# Editing a minibinder against Xanthomonas enterobactin synthase component D

Target sequence: MQIATGNAREPIWPKTAVGSISHTHRLAMSAVAPADRWRGIGIDLEHLADPDAQAALRARVVNASELALLQTLHDAGDATLDALLTLVFSAKESLFKASFAVVGRYFDFSAEQVTGVNVAAGCLQLRLCESLCPSLPADHLCPVGFGWVDPQTVVTYRVW

Starting binder: FFPNARKFTKSEKKEGEKMKKLFEKEIKEDLPDIEEVEVLDFQAIEENSVPILLALIELKKKN

Predicted starting complex, target first:
Amino acid sequence: MQIATGNAREPIWPKTAVGSISHTHRLAMSAVAPADRWRGIGIDLEHLADPDAQAALRARVVNASELALLQTLHDAGDATLDALLTLVFSAKESLFKASFAVVGRYFDFSAEQVTGVNVAAGCLQLRLCESLCPSLPADHLCPVGFGWVDPQTVVTYRVW
Amino acid sequence: FFPNARKFTKSEKKEGEKMKKLFEKEIKEDLPDIEEVEVLDFQAIEENSVPILLALIELKKKN
């Protein structure tokens, strides 16, 4: 539900395109793709959270199994835990944004399970924990691309 | 910023200017204190041989 409260409305795109916009206070990202090839696109740009917001991310965005996965990546030296939490939040936001026009309803972060993160390749895997619509059934695997604008700012994208 | 991204072609640079104008119109409705925008970079990602066009933008506020 945080996605819905964070945006006033979707931008108006030309009918030949799907698109997504995200911003922080200083930066923004715009993404556009052909509407005849893609059902939707989501992009999300996030600055790393302060300590209080990090606790909220841990509590609202990931379950114990997901947190254990992120802890394993942190212990292996792949990324800090706060960066991984922000990344997962952003990835789930991008999937929500990419799918919303087709799904037509809000769904919680618990509808999505992170099952893998390849930090070097900039790819994260989400699995759906419930059917969102006929074309997005339970257990569907949803890859999300990611990268870093700077050490404090992650960007994710999803197309389907 | 994305590991698999590439630079825009000449024709894509023209699309990039359209993206900037559309974005600027939309963002000023959401954030009316934004005075102007500046594109910092354009990147394209090939997905199934179809480019996804991306613009990284700096938001410049009034005083």
């Amino acid at each position: 539900m945080q996605i819905a409260t964070g945006n006033a409305r979707e931008p108006i795109w030309p009918k030949t395109a799907v698109g997504s916009i995200s911003h922080t206070h200083r930066l923004a990202m715009s993404a556009v793709a052909p509407a005849d090839r893609w059902r939707g696109i989501g992009i999300d740009l996030e600055h790393l959270a302060d300590p209080d917001a990090q606790a909220a991310l841990r509590a609202r965005v990931v379950n114990a199994s997901e947190l254990a996965l992120l802890q394993t990546l942190h212990d292996a030296g792949d990324a800090t835990l706060d960066a991984l939490l922000t990344l997962v939040f952003s990835a789930k936001e991008s999937l929500f944004k990419a799918s919303f026009a087709v799904v037509g309803r809000y769904f919680d972060f618990s509808a999505e399970q992170v099952t893998g993160v390849n930090v070097a390749a900039g790819c994260l895997q989400l699995r759906l924990c419930e059917s969102l619509c006929p074309s997005l059934p339970a257990d569907h695997l949803c890859p999300v691309g990611f990268g870093w604008v700077d050490p404090q700012t992650v960007v994710t994208y999803r197309v389907w | 910023f994305f590991p698999n991204a590439r630079k825009f072609t000449k024709s894509e640079k023209k699309e990039g200017e359209k993206m900037k104008k559309l974005f600027e119109k939309e963002i000023k409705e959401d954030l009316p204190d934004i005075e102007e925008v500046e594109v910092l970079d354009f990147q394209a990602i090939e997905e199934n041989s179809v480019p996804i066009l991306l613009a990284l933008i700096e938001l410049k506020k009034k005083n």

All structures and binding effects described here come from computational prediction, not from laboratory measurement.

## Round 1: Leu53Asp and Ala55Gln

Problem. Should a binder carrying Leu53Asp and Ala55Gln be prioritized?

Solution. No, predicted binding falls sharply, so the starting design remains the reference. Both original residues lie in the binder's second strand, forming backbone hydrogen bonds with target Val32 and Ser30, respectively. The variant cannot be placed reliably. Its polar side chains may disfavor this strand pairing.

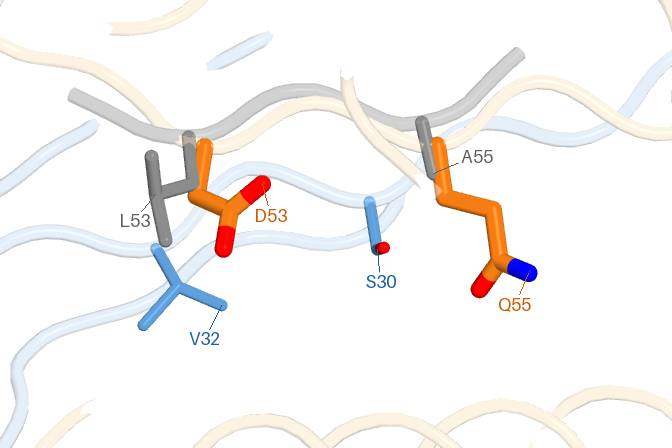
Leu53Asp and Ala55Gln beside target Ser30 and Val32, with old side chains gray, new ones orange and target residues blue. In every panel, a dashed line is a polar contact in that particular model; only those that persist from model to model count as bonds in the text.

## Round 2: Leu40Met and Ala55Pro

Problem. Should Leu40Met with Ala55Pro bind worse than the reference?

Solution. Yes, it is predicted to bind far worse. First-strand position 40 only grazes target Leu27 either way. Proline rests against target Ser30 but lacks an amide hydrogen, and the lost backbone bond probably explains the drop.

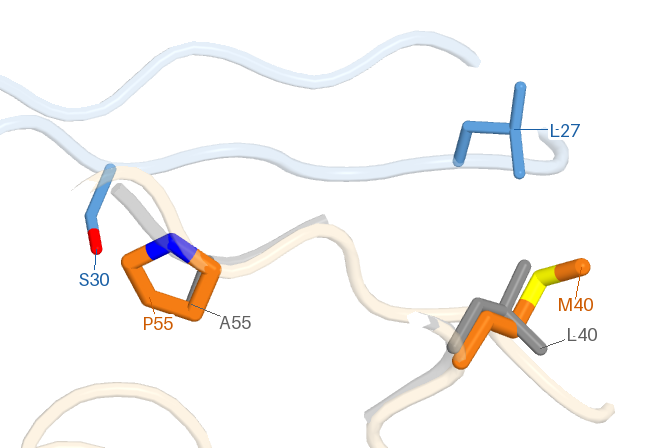
Ala55Pro and Leu40Met with target Leu27 and Ser30.

## Round 3: Pro3Asp and Leu53Val

Problem. What happens to binding with Pro3Asp and Leu53Val?

Solution. It is predicted to go down. Valine keeps the backbone bond to target Val32, while loop position 3 loses its faint contact with target Ala121, Gly122 and Phe146. Proline's rigidity may matter, but neither edit is tested alone.

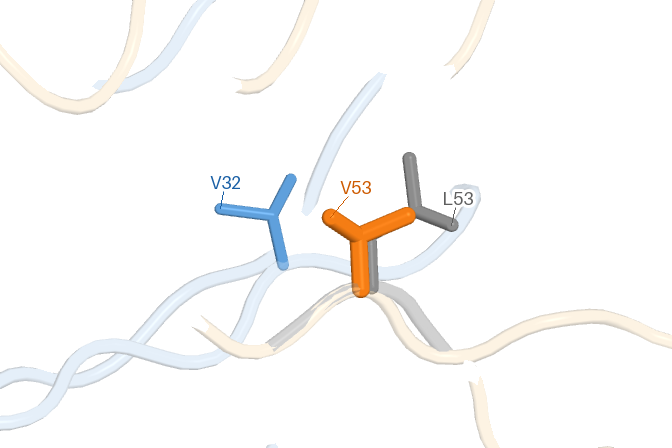
Leu53Val with target Val32.

## Round 4: Leu22Phe and Leu53Met

Problem. Do Leu22Phe and Leu53Met deserve priority?

Solution. Not particularly, since modelled binding is about unchanged. In the binder's helix, Phe22 keeps target Trp13 and adds Ile12, while binder Met53 reaches target Met1. Binder Ile27 loses target His23, however, so the gains may be offset.

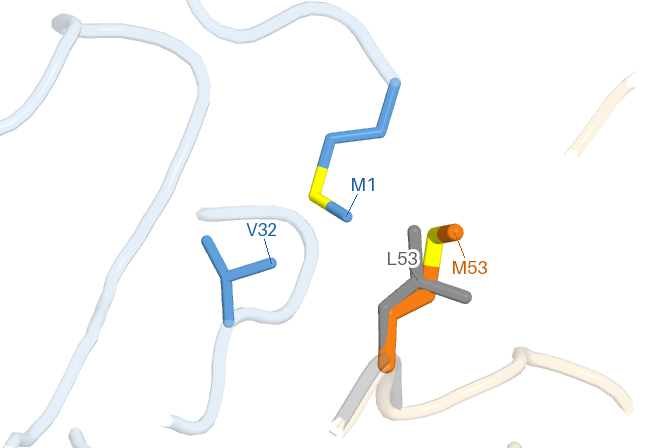
Leu53Met with target Met1 and Val32.

## Round 5: Asn48Lys and Ala55Tyr

Problem. Should we expect weaker binding from Asn48Lys with Ala55Tyr?

Solution. No, the prediction roughly matches the reference. Loop position 48 touches target Trp38 either way. Tyrosine preserves the backbone bond and adds packing against target Ser30 and Val32, so a large side chain apparently fits, without evident benefit.

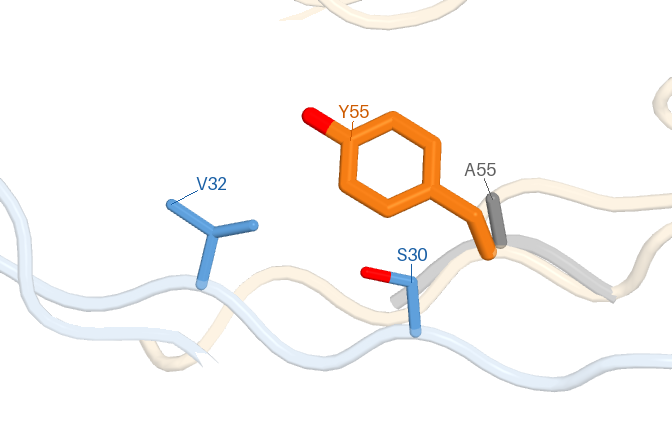
Ala55Tyr with target Ser30 and Val32.

## Round 6: Phe1Leu and Lys10Glu

Problem. How does binding respond to Phe1Leu and Lys10Glu?

Solution. It is predicted to rise, and both edits enter the reference. At the binder's N-terminus, leucine retains the backbone bond to target Trp148 and the packing with Met29 and Val149, and adds target Val155. It may fit this hydrophobic patch better than a flat ring. Helix position 10 makes no lasting contact, though its charge reversal could contribute.

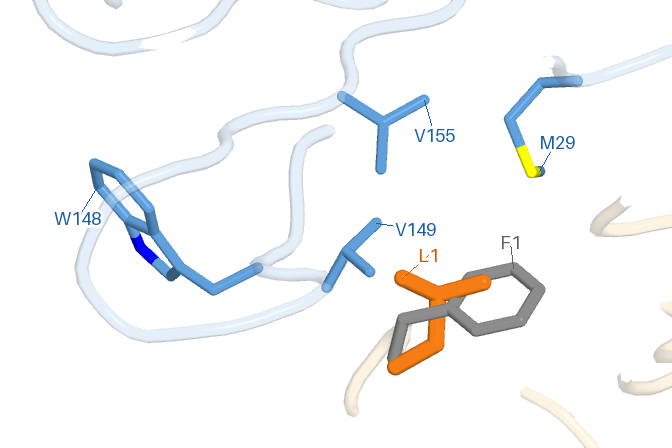
Phe1Leu with target Met29, Trp148, Val149 and Val155.

## Round 7: Leu1Ile and Leu22Phe

Problem. Is Leu1Ile with Leu22Phe worth prioritizing?

Solution. There is no particular reason, as predicted binding holds level. Isoleucine trades target Val155 for Gly147. Phenylalanine spreads from target Trp13 onto Ile3, Pro11 and Ile12, but binder Ile27 again loses target His23, suggesting that the larger ring mainly redistributes helix contacts.

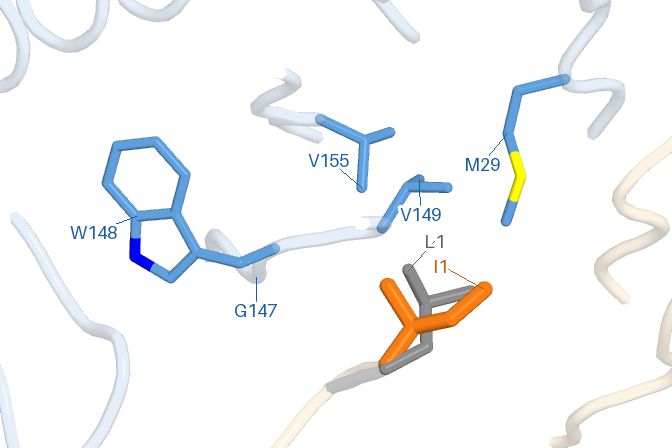
Leu1Ile with target Met29, Gly147, Trp148, Val149 and Val155.

## Round 8: Glu47Asp and Leu56Glu

Problem. Should Glu47Asp with Leu56Glu bind less well than the reference?

Solution. Yes, computed binding is far worse. In the first strand, the shorter aspartate keeps target Trp38 but loses Val159 and Tyr157, including the hydrogen bond to that tyrosine. In the second, Glu56 loses target Val149 and puts a charge against the target's nonpolar Met29. Either change could be costly.

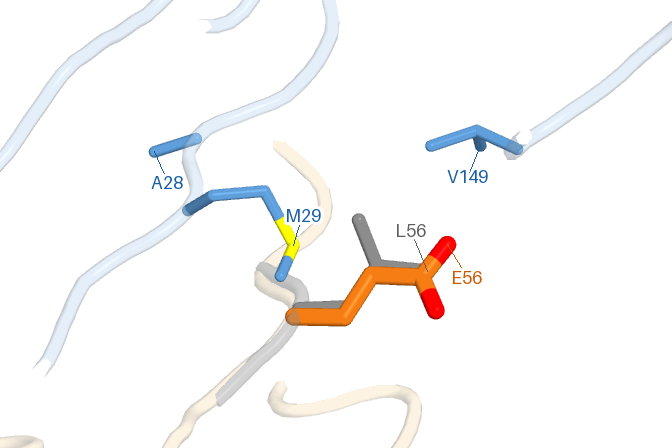
Leu56Glu with target Ala28, Met29 and Val149.

## Round 9: Ile57Tyr

Problem. What does Ile57Tyr do to binding?

Solution. Predicted binding goes up, and this variant becomes the reference. Tyrosine keeps the second strand's backbone bond and packing with target Ala28, extends along target Met29 and Ser30, and hydrogen-bonds to that serine. A ring with a polar tip seems well matched to the small alanine and serine side chains.

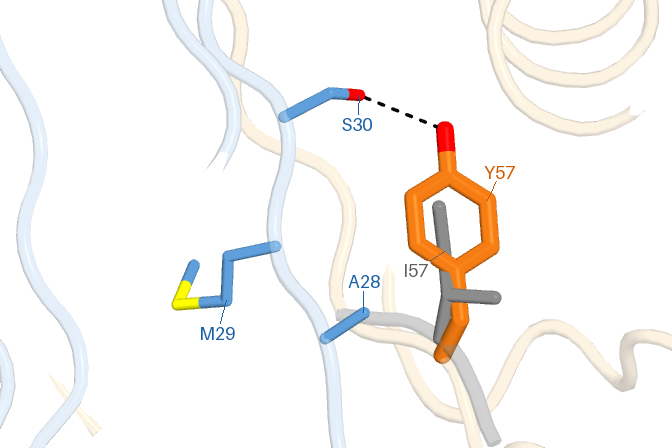
Ile57Tyr with target Ala28, Met29 and Ser30.

## Round 10: Asn48Gly and Lys61Tyr

Problem. Should Asn48Gly with Lys61Tyr take priority?

Solution. Nothing argues for it, since modelled binding stays about the same, and the reference stands. Glycine gives up target Trp38. Late in the second strand, tyrosine lies against target His25 and bonds to its backbone, where lysine had no stable partner. Loss and gain may cancel.

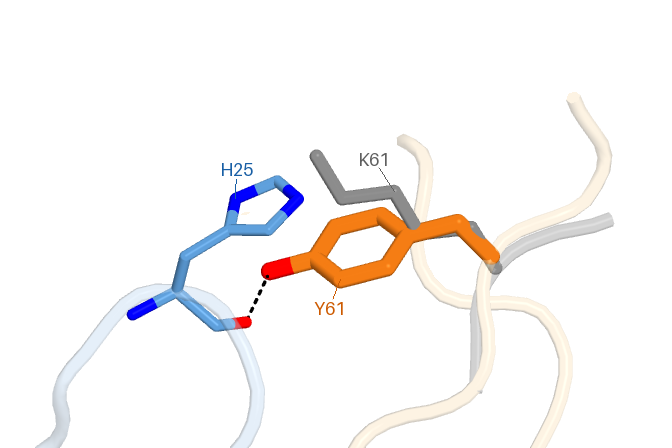
Lys61Tyr with target His25.

## Round 11: Leu56Met and Tyr57Arg

Problem. Would Leu56Met with Tyr57Arg bind worse than the reference?

Solution. Yes, by a wide predicted margin. Methionine still touches target Met29 and Val149. Arginine keeps the hydrogen bonds to target Ala28 and Ser30 but loses the ring's packing, and binder Leu1 loses its bond to target Trp148. The missing ring is a plausible cause, though not isolated.

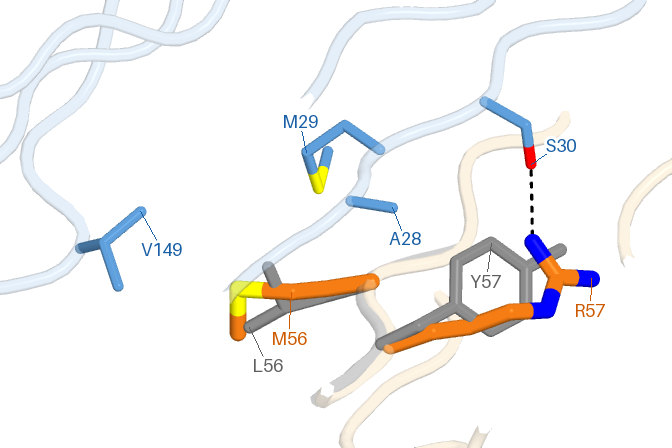
Tyr57Arg and Leu56Met with target Ala28, Met29, Ser30 and Val149.

## Round 12: Glu29Tyr and Glu47Leu

Problem. What happens to binding with Glu29Tyr and Glu47Leu?

Solution. It is expected to stay put. Helix position 29 exchanges a salt bridge with target Arg9 for packing against it. Leucine keeps target Trp38 but loses Tyr157 and Val159, so either those contacts are dispensable or the new tyrosine compensates.

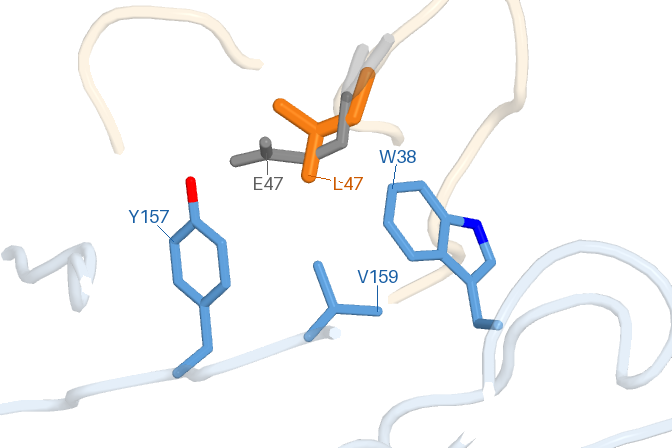
Glu47Leu with target Trp38, Tyr157 and Val159.

## Round 13: Glu47Val and Ile52Thr

Problem. Is Glu47Val with Ile52Thr one to prioritize?

Solution. No, predicted binding drops steeply. Valine loses target Trp38 and only brushes Tyr157 and Val159. In the second strand, the smaller, polar threonine gives up isoleucine's packing with target Trp38 and Val159. Loosening both holds on one hydrophobic patch probably does the damage.

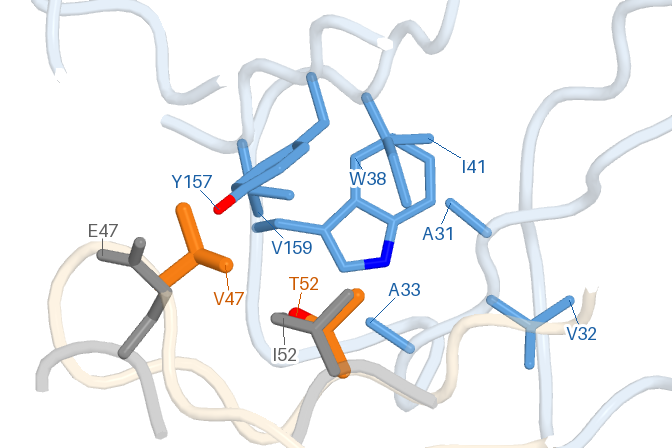
Ile52Thr and Glu47Val with target residues including Trp38, Tyr157 and Val159.

## Round 14: Asp30Asn

Problem. Should Asp30Asn weaken binding relative to the reference?

Solution. No, the two are predicted to bind about equally. This helix residue goes from skimming target Asn7 and Ile21 to skimming target Arg9, so its charge appears to matter little.

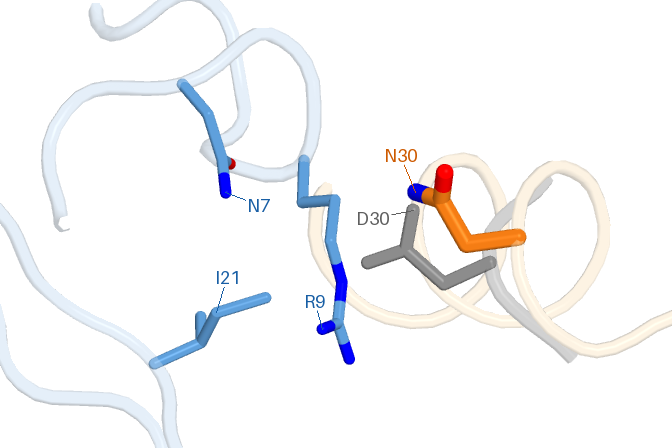
Asp30Asn with target Asn7, Arg9 and Ile21.

## Round 15: Tyr57His

Problem. How does binding fare with Tyr57His?

Solution. It is predicted to decline. Histidine retains the contacts with target Ala28 and the hydrogen bond to Ser30, but no longer packs along target Met29 and Ser30. This suggests that tyrosine's advantage depends on its larger surface, beyond any hydrogen bond.

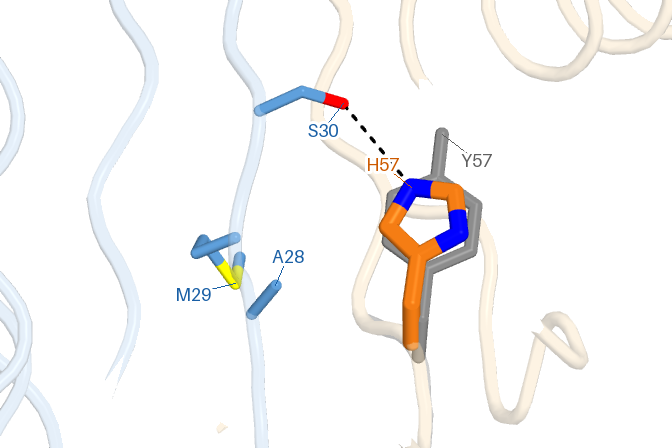
Tyr57His with target Ala28, Met29 and Ser30.

## Round 16: Met19Ser and Ala55Leu

Problem. Do Met19Ser and Ala55Leu merit priority?

Solution. No, computed binding falls. In the helix, serine loses methionine's contact with target Val32 and scarcely reaches target Trp13. Leucine keeps the backbone bond to target Ser30. Since position 55 accommodates tyrosine in round 5, the lost methionine is the likelier cause.

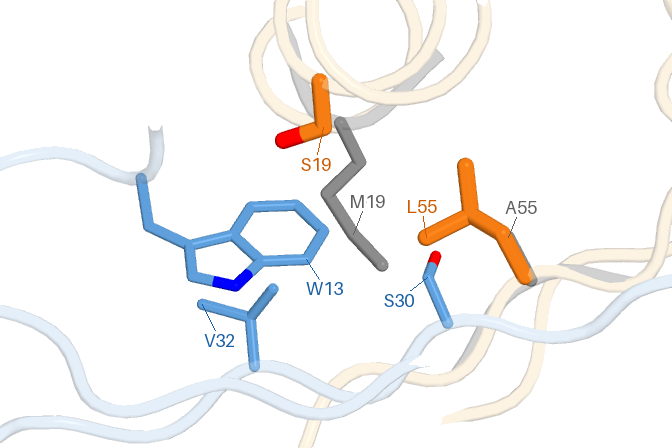
Ala55Leu and Met19Ser with target Trp13, Ser30 and Val32.

## Round 17: Glu26Tyr and Lys61Tyr

Problem. Should Glu26Tyr with Lys61Tyr bind worse than the reference?

Solution. No, it is predicted to bind better, and both edits are kept. Helix residue Glu26 forms a salt bridge with target Arg9 and touches Pro11. Tyrosine instead bonds to that arginine's backbone and covers target Arg9, Glu10, Pro11 and Ile21. Binder Tyr61 adds packing and hydrogen bonds with target His25. Both may help, as round 10 does not isolate Lys61Tyr either.

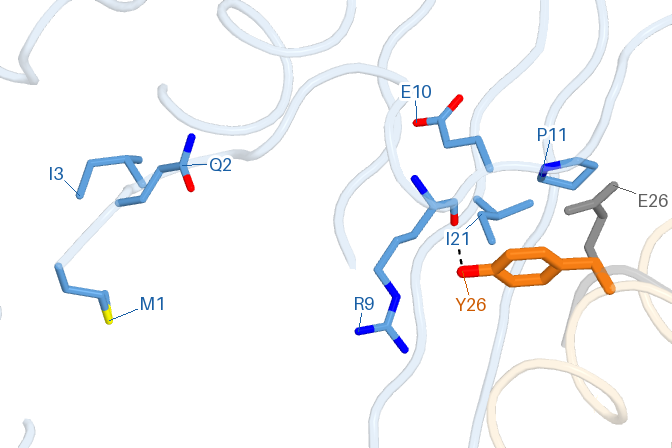
Glu26Tyr with target residues including Arg9, Glu10, Pro11 and Ile21.

## Phe1Leu, Lys10Glu, Glu26Tyr, Ile57Tyr and Lys61Tyr together

The best design carries these edits and is predicted to bind far better than the start, with a confidently modelled interface.

Final binder: LFPNARKFTESEKKEGEKMKKLFEKYIKEDLPDIEEVEVLDFQAIEENSVPILLALYELKYKN

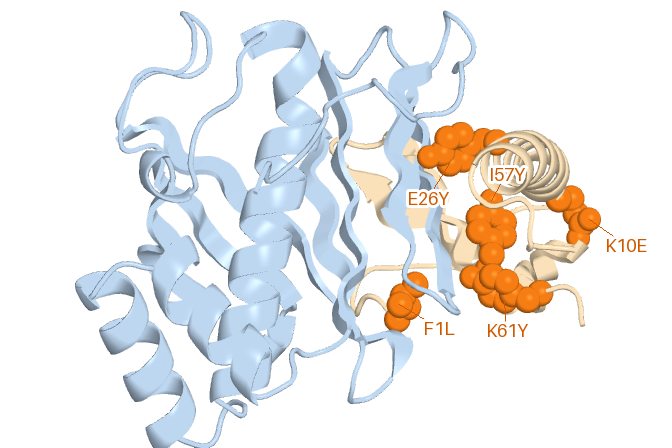
The final complex, with the target pale blue, the binder pale orange and the changed side chains as orange spheres.

The predictions favor a binder strand whose positions 53, 55, 57 and 59 pair with the target backbone from Val32 to Arg26. Tyrosine at 57 has the clearest support, combining broad packing with a hydrogen bond. Tyrosines at 26 and 61, favored as a pair, bring similar chemistry to target loops.

Around that strand, the favored binder has hydrophobic side chains at 1, 2, 19, 52 and 56, and one at 47 long enough to reach target Trp38. The predictions argue against histidine at 57. On the evidence of paired edits, they also discourage proline at 55, aspartate at 3 or 53, charge at 56 or 57, and small polar residues at 19 or 52.